Scientist: The surface this nanobody covers on alpha-crystallin B chain is mainly one strand and its neighbouring loops. The target sequence is MRLEKDKFSVNLNVKHFSPEELKVKVLGDMIEVHGKHEERQDEHGFVTREFNRKYRVPADVDPLSITSSLSSDGVLTVNGPRKQADIPERTIPISREEKPAIAGAQRK

The starting binder is QVQLQESGGGLVQPGGSLRLSCAASGSSFSHLNLGWYRQDPGKGRELVALINRDGGIYYAGSVKGRFTISRDNAKNTVYLEMSSLKPEDTAVYYCNASYIDEYGIKIHFWGQGTQVTVSS

Predicted complex (target, then binder):
Amino acid sequence: MRLEKDKFSVNLNVKHFSPEELKVKVLGDMIEVHGKHEERQDEHGFVTREFNRKYRVPADVDPLSITSSLSSDGVLTVNGPRKQADIPERTIPISREEKPAIAGAQRK
Amino acid sequence: QVQLQESGGGLVQPGGSLRLSCAASGSSFSHLNLGWYRQDPGKGRELVALINRDGGIYYAGSVKGRFTISRDNAKNTVYLEMSSLKPEDTAVYYCNASYIDEYGIKIHFWGQGTQVTVSS
């Protein structure tokens, strides 16, 4: 689980699971992630896999804003925006040293 | 990577005894939780007995006191000693090995099963 200034995210390696074998639930302030697949023969023999994970939704994340996605390389991401507190803003003066070179938008 | 091979099934009269064996190959055996499940036709697999990597043992209520699970880490083998067998113990018995990987996923390996038939 990762907390950044503007978002909350969870990333799980679930490469052995299809989307139909995964469930993501938000119940109150808890995220529950479940995975289970049916018996299959693979490079490891006759195998079933299962997991169950719980993560607490941070107090500054609206549980209704939480979304999930599964990447093509098998990473399940569950995330949501963090609401910003009212924080005083202060504009920092720029001191002159020499004629500035303007960086393009691609440096953003 | 664990491959499991069961043996020791067969036909036995009520009140009889059988010993099932399951040989494991592949990954490190001493780190596996091991168990036996059984299945009637058309039904799901029922847990019969478990022996975890630390030696903890669990039995289904229907077999407690009649069945004994054990493991031999030197031989990579798990056993099920079955005594006082009843017709309702008739099923295909499956060996199971499991562990939790570094991502916290529980991985189960299954054998192909051995038939136990208890019939007069």

Numbering runs sequentially along each chain, without an antibody scheme. How do they meet?

Colleague: All the structures and binding effects here are computed, not measured. The binder's CDR3 loop and adjoining W110 lie along the target strand from F46 to R53, making backbone hydrogen bonds. We compare each variant with the reference, the best design so far.

Scientist: Binder I105 packs against target F17, R49 and F51, and binder F109 against target H44 and V47. What's the verdict on I105R with F109Y?

Colleague: Unfavourable, with far weaker predicted binding and no reliable pose. Arginine may clash electrostatically with target R49, though either mutation could be responsible.

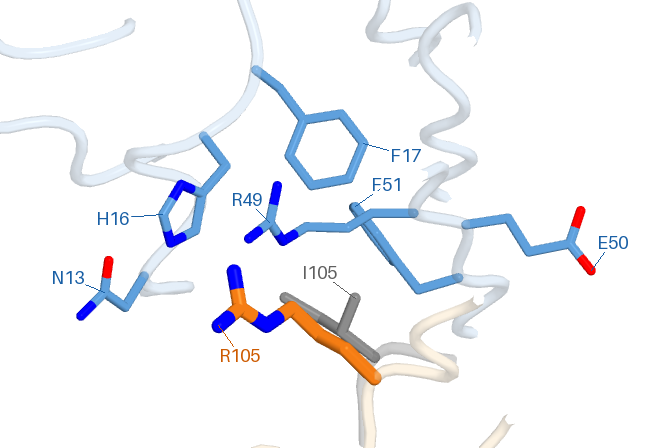
I105R overlaid on the reference pose near target F17, R49 and F51, with the old side chain gray, the new one orange and target residues blue. Dashes in these pictures mark polar contacts in a single prediction; the text follows the consensus of the predictions, so the two can differ.

Scientist: Binder Y103 makes a backbone hydrogen bond to target R53, and binder I107 rests on target R49. Is the binder improved by Y103F, I107T and F109P together?

Colleague: It appears not; predicted binding worsens greatly, and the pose is uncertain. Proline lacks a backbone NH and might distort the strand pairing, but its effect isn't isolated.

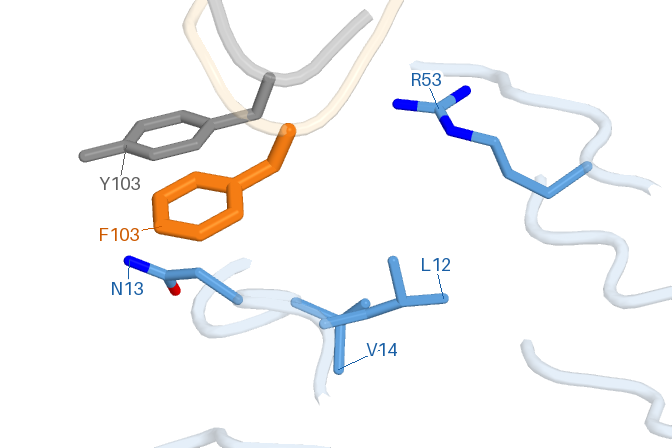
Y103F overlaid on the reference pose near target N13 and R53.

Scientist: Binder G104 also bonds through the backbone to target R53. Would G104S, with I107L beside target R49, likely compromise the hold?

Colleague: Yes, the predicted hold weakens, with no dependable pose. Leucine lacks the beta-branching that suits strands, which might matter, but serine could contribute too.

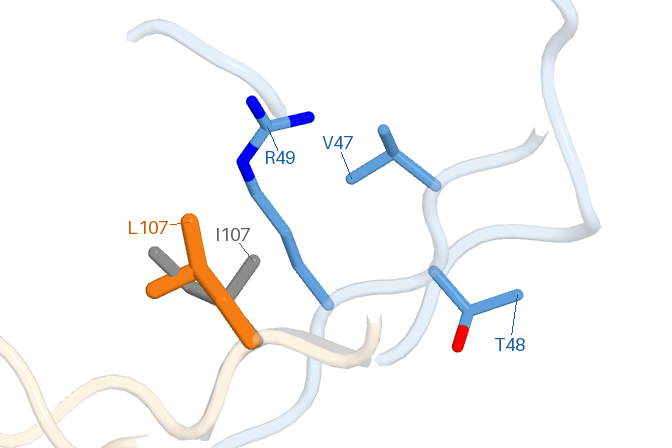
I107L near target V47, T48 and R49.

Scientist: Binder H108 pairs backbones with target T48 and packs on T48 and E50. Which binds more tightly, the reference or a variant with H108R and I105W?

Colleague: The reference is predicted to, by far. The variant has no trustworthy placement. Tryptophan may be too bulky beside target F17 and F51, although arginine confounds that reading.

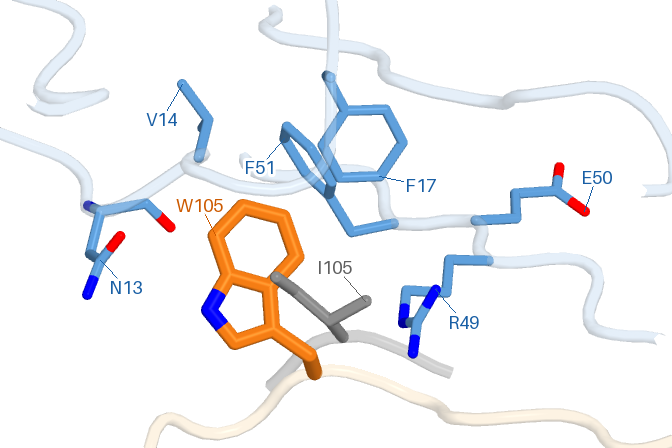
I105W near target F17, R49 and F51.

Scientist: What's the verdict on F109W, enlarging the ring against target H44 and V47?

Colleague: Neutral. Predicted binding is about the same, so the reference stays. Tryptophan keeps target V47 but loses H44. Binder R45 and Y94 gain target F46, Q112 moves from there to target H44, and binder Q1 loses that histidine. These exchanges may cancel out.

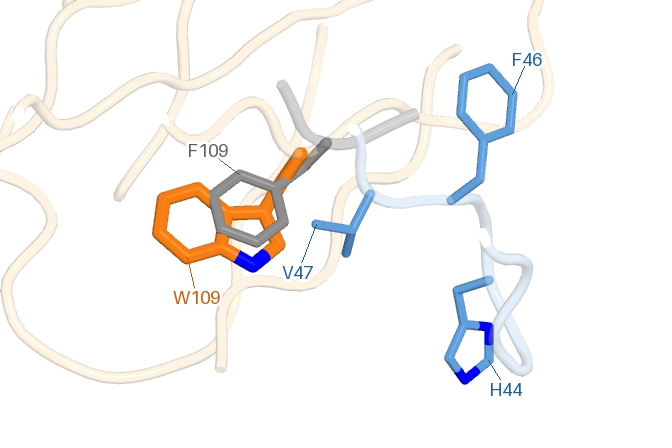
F109W near target H44, F46 and V47.

Scientist: Is the binder improved by I105D, at the contact with target F17, R49 and F51?

Colleague: It appears not; predicted binding worsens and the pose becomes doubtful. Even with target R49 nearby, a short, charged side chain probably cannot replace hydrophobic packing against two phenylalanines.

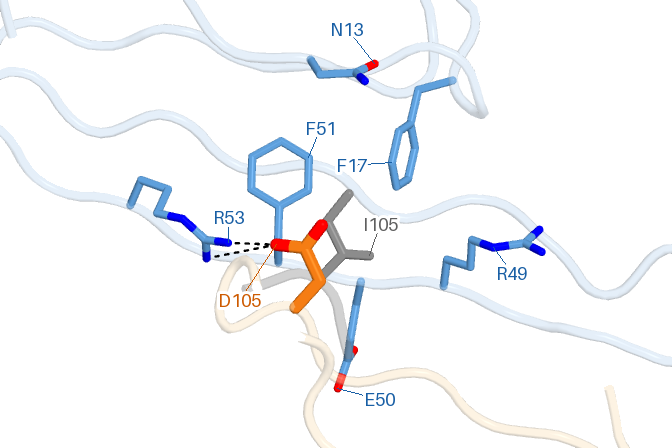
I105D near target F17, R49 and F51.

Scientist: Binder K106 pairs backbones with target E50 and packs against it. Would K106L, with I105T and F109W, likely compromise the hold?

Colleague: Yes, the expected hold is weaker, and no pose is convincing. F109W alone is neutral, so suspicion falls on threonine's smaller hydrophobic surface or the lost positive charge near target E50.

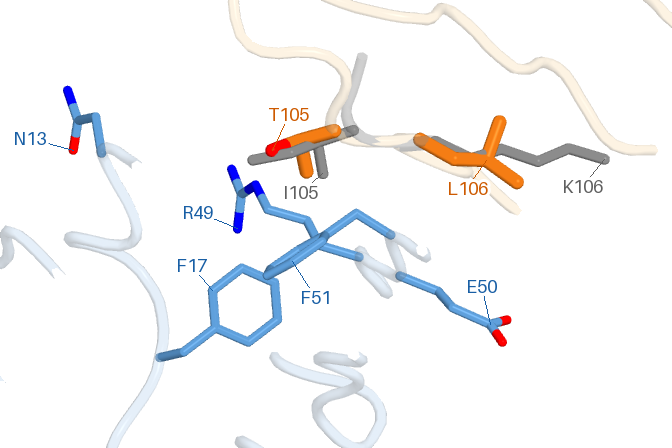
I105T and K106L near target F17, R49, E50 and F51.

Scientist: Y103N changes a residue with a backbone bond to target R53. Which binds more tightly, variant or reference?

Colleague: The variant, by prediction, so it becomes the reference. The backbone bond persists and no contact is added, leaving the gain unexplained.

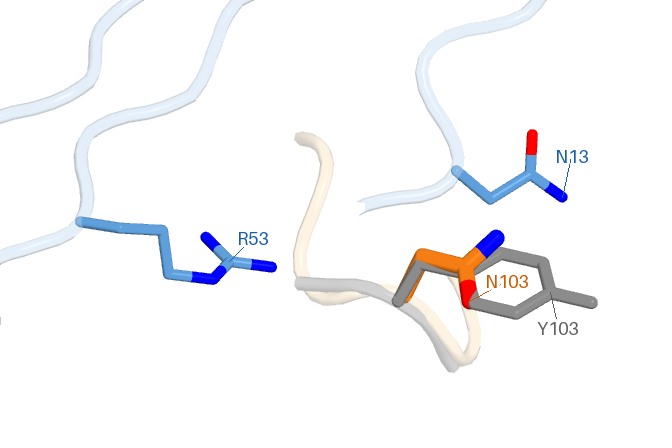
Y103N near target N13 and R53.

Scientist: What's the verdict on G104E and K106R, where the backbone bonds to target R53 and E50?

Colleague: Favourable: predicted binding improves, and both carry forward. The backbone bonds remain, binder E104 adds a salt bridge to target R53, and binder N103 now packs on target N13. Complementary charges plausibly help, though neither mutation earns credit alone.

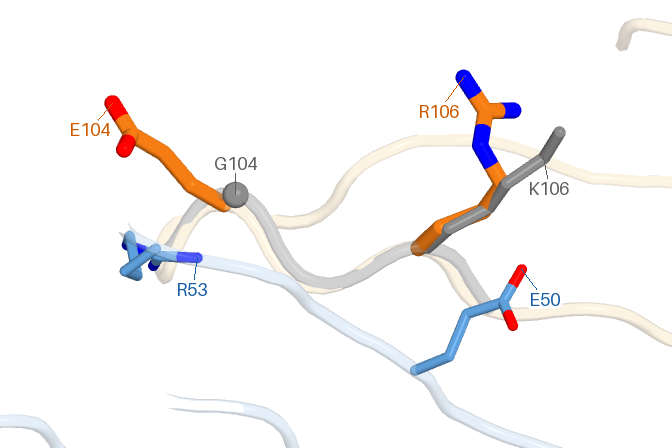
K106R and G104E near target E50 and R53.

Scientist: Binder H108 now also hydrogen-bonds to target E50. Is the binder improved by H108G with N103S and I105M, which alter the contacts with target N13 and the phenylalanines?

Colleague: It appears not; predicted binding worsens. Methionine keeps isoleucine's partners, but serine loses target N13, glycine retains only the backbone bond to target T48, and binder E104's salt bridge disappears. Those losses together may explain it.

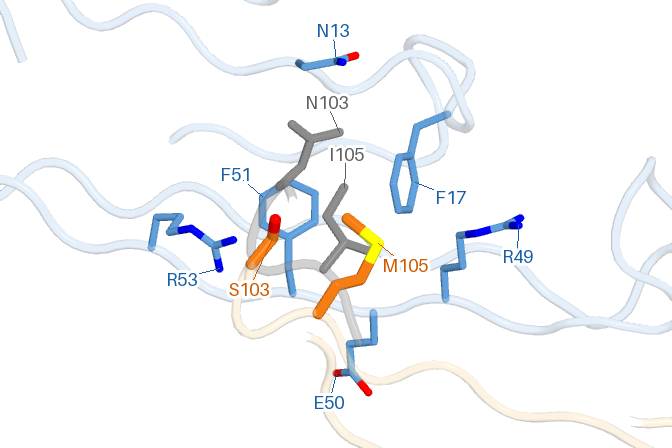
I105M and N103S near target N13, F17, R49, F51 and R53.

Scientist: Would R106A, at the backbone pairing with target E50, likely compromise the hold?

Colleague: Yes, the modelled hold weakens. Alanine keeps the pairing and even packs on target E50, so the contacts don't explain it. Longer-range attraction between arginine and that glutamate may be what is missing.

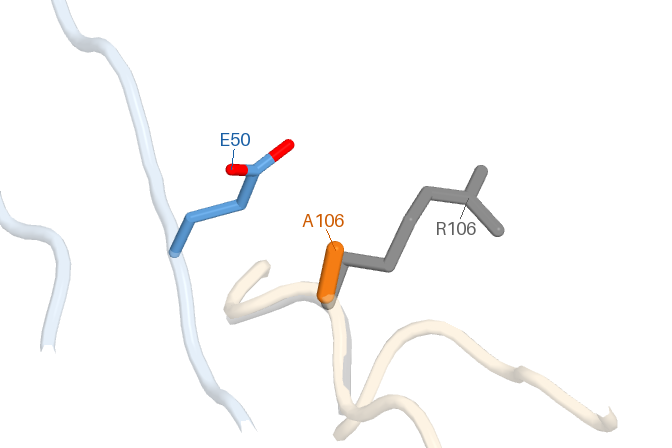
R106A near target E50.

Scientist: N103L, E104Q and H108S replace residues touching target N13, R53, T48 and E50. Does the variant or the reference bind more tightly?

Colleague: The reference is predicted to. Leucine still touches target N13 and the backbone bonds survive. However, uncharged glutamine loses the salt bridge, serine loses histidine's side-chain contacts, and binder Q112 leaves target F46. Any of these could contribute.

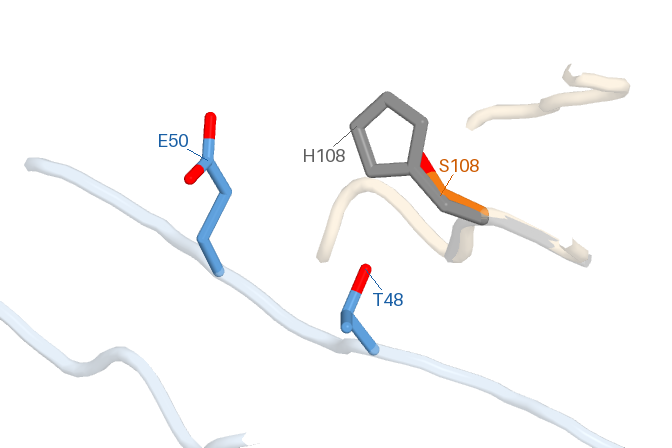
H108S near target T48 and E50.

Scientist: What's the verdict on N103Y, restoring tyrosine beside target N13, with I105K at the phenylalanine patch?

Colleague: Unfavourable, with much weaker predicted binding and an unresolved pose. It undoes an earlier gain and puts a positive charge near target R49; both probably cost something.

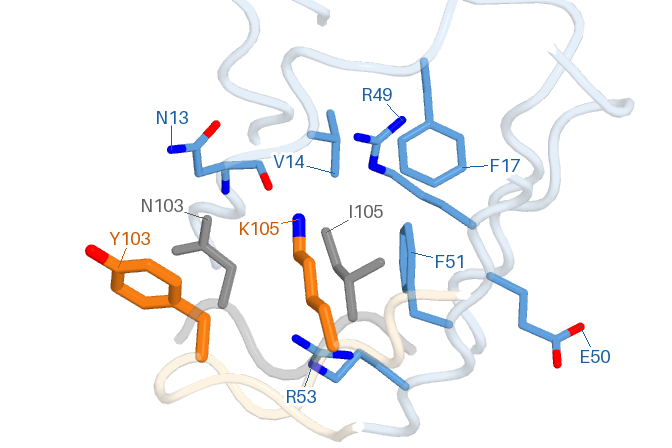
I105K and N103Y overlaid on the reference pose near target N13, F17, R49 and F51.

Scientist: Binder N33, in CDR1, has no steady target contact. Is the binder improved by N33D with I107V and F109N, which face target R49, H44 and V47?

Colleague: It appears so in the predictions, and all three carry forward. Valine keeps target R49, asparagine only grazes target F46 and V47, and aspartate makes no lasting contact. Binder Q3 gains target H44, while binder Q112 loses target F46. The cause is unclear, but the ring at 109 seems dispensable here.

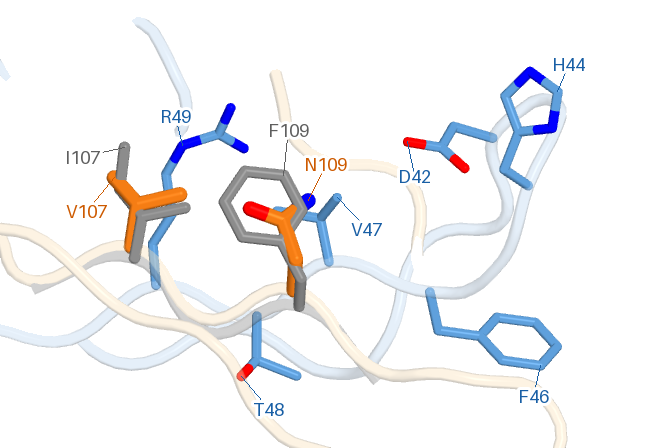
I107V and F109N near target H44, F46, V47 and R49.

Scientist: Binder I100 sits in CDR3 without a persistent target contact. Would I100L likely compromise the hold?

Colleague: Unlikely; the predicted hold stays about the same, as does the reference. Leucine makes no steady contact either. Binder R106 gains packing on target E50 while binder E104 loses its salt bridge, perhaps an even trade.

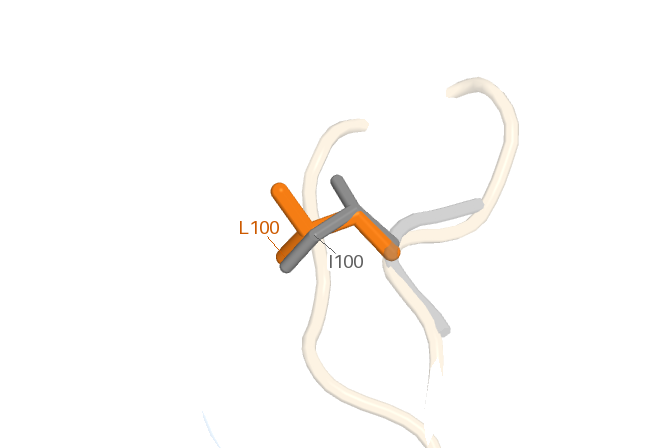
I100L, with no target residue close enough to draw.

Scientist: Binder S30, in CDR1, also lacks a steady contact. Which binds more tightly, the S30A variant or the reference?

Colleague: Neither; they look equivalent in the predictions, so serine stays. Alanine adds no contact, and the hydroxyl probably contributes little.

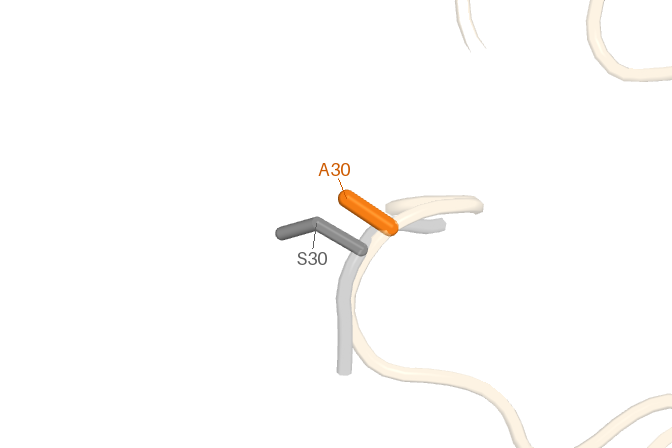
S30A, with no target residue within drawing range.

Scientist: What's the verdict on H31A, at the next binder residue, likewise without a steady contact?

Colleague: Neutral. Computed binding is essentially unchanged, and histidine stays. Neither side chain engages the target, which probably explains the tolerance.

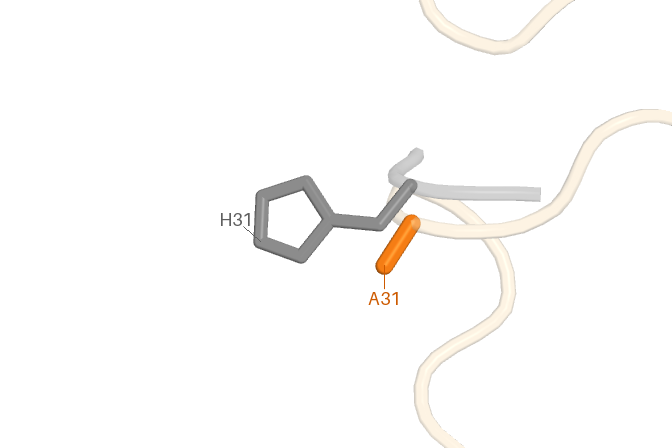
H31A, with no target residue near enough to show.

Scientist: Binder G56 and Y58, in CDR2, make no steady contact, while binder N103 touches target N13 and R53. Is the binder improved by G56I, Y58D and N103D?

Colleague: It appears so; predicted binding improves, making this the reference. Aspartate at 103 keeps both contacts and adds a hydrogen bond to target N13, whose amide suits a carboxylate partner. The CDR2 residues remain out of contact, but indirect effects are possible.

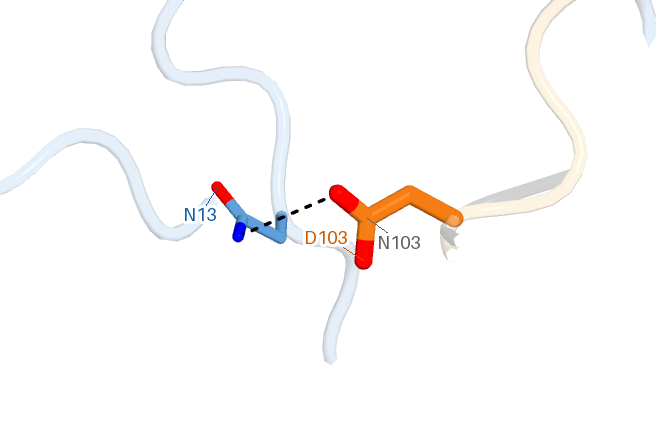
N103D near target N13.

Scientist: Would I105Y and H108F, replacing the side chains against the target's phenylalanines and its T48 and E50, likely compromise the hold?

Colleague: Yes, severely, in the predictions. Tyrosine bonds to the backbone of target N13 and V14 and packs on H16, F17 and F51, but loses R49. Binder F108 keeps the backbone pairing and packing on target E50, but loses the hydrogen bond to that glutamate. Binder D103 also loses target N13. The new contacts apparently cannot offset these losses.

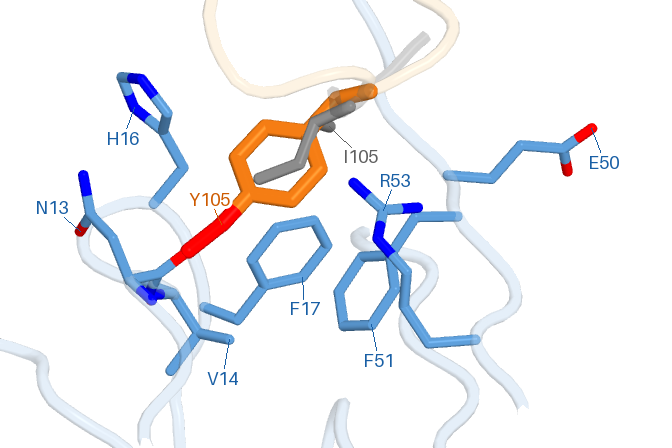
I105Y near target N13, V14, H16, F17 and F51.

Scientist: Which design comes out best overall?

Colleague: The one carrying N33D, G56I, Y58D, Y103D, G104E, K106R, I107V and F109N. It has a confidently modelled interface and is predicted to bind far better than the start. Its sequence is QVQLQESGGGLVQPGGSLRLSCAASGSSFSHLDLGWYRQDPGKGRELVALINRDGIIDYAGSVKGRFTISRDNAKNTVYLEMSSLKPEDTAVYYCNASYIDEDEIRVHNWGQGTQVTVSS

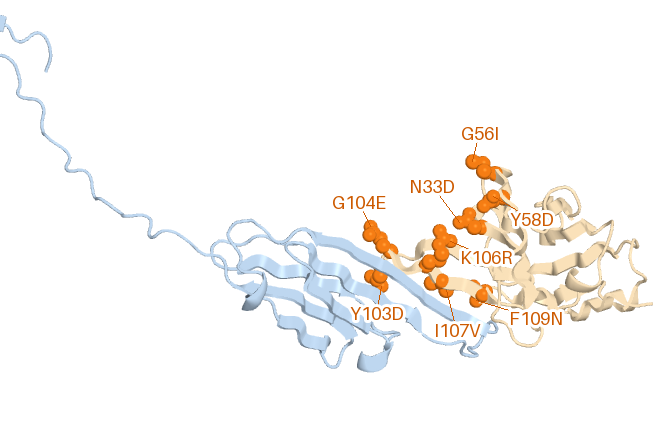
The final complex, with the target pale blue, the binder pale orange and the changed side chains as orange spheres.

Scientist: So what does this target want from a binder?

Colleague: The predictions favour backbone pairing of binder R106, H108 and W110 with target E50, T48 and F46. Around that, binder Q1 and Q3 touch target H44, binder R45 forms a salt bridge with target E39, and binder Q112 packs on target F46.

Among side chains, they favour isoleucine at binder 105 against target F17, R49 and F51, and histidine at 108 for target E50. Every variant replacing either fares worse, though only I105D is isolated. They also favour a small polar residue at 103 that reaches target N13, a positive charge at 106, and a beta-branched hydrophobic residue at 107. Glutamate at 104 suits target R53, although its salt bridge is absent from the final model.

Position 109 is more forgiving, and the single mutations at 30, 31 and 100 change little. The predictions argue against charge or bulky rings at 105, trimming 106 to alanine, and possibly proline within the paired strand.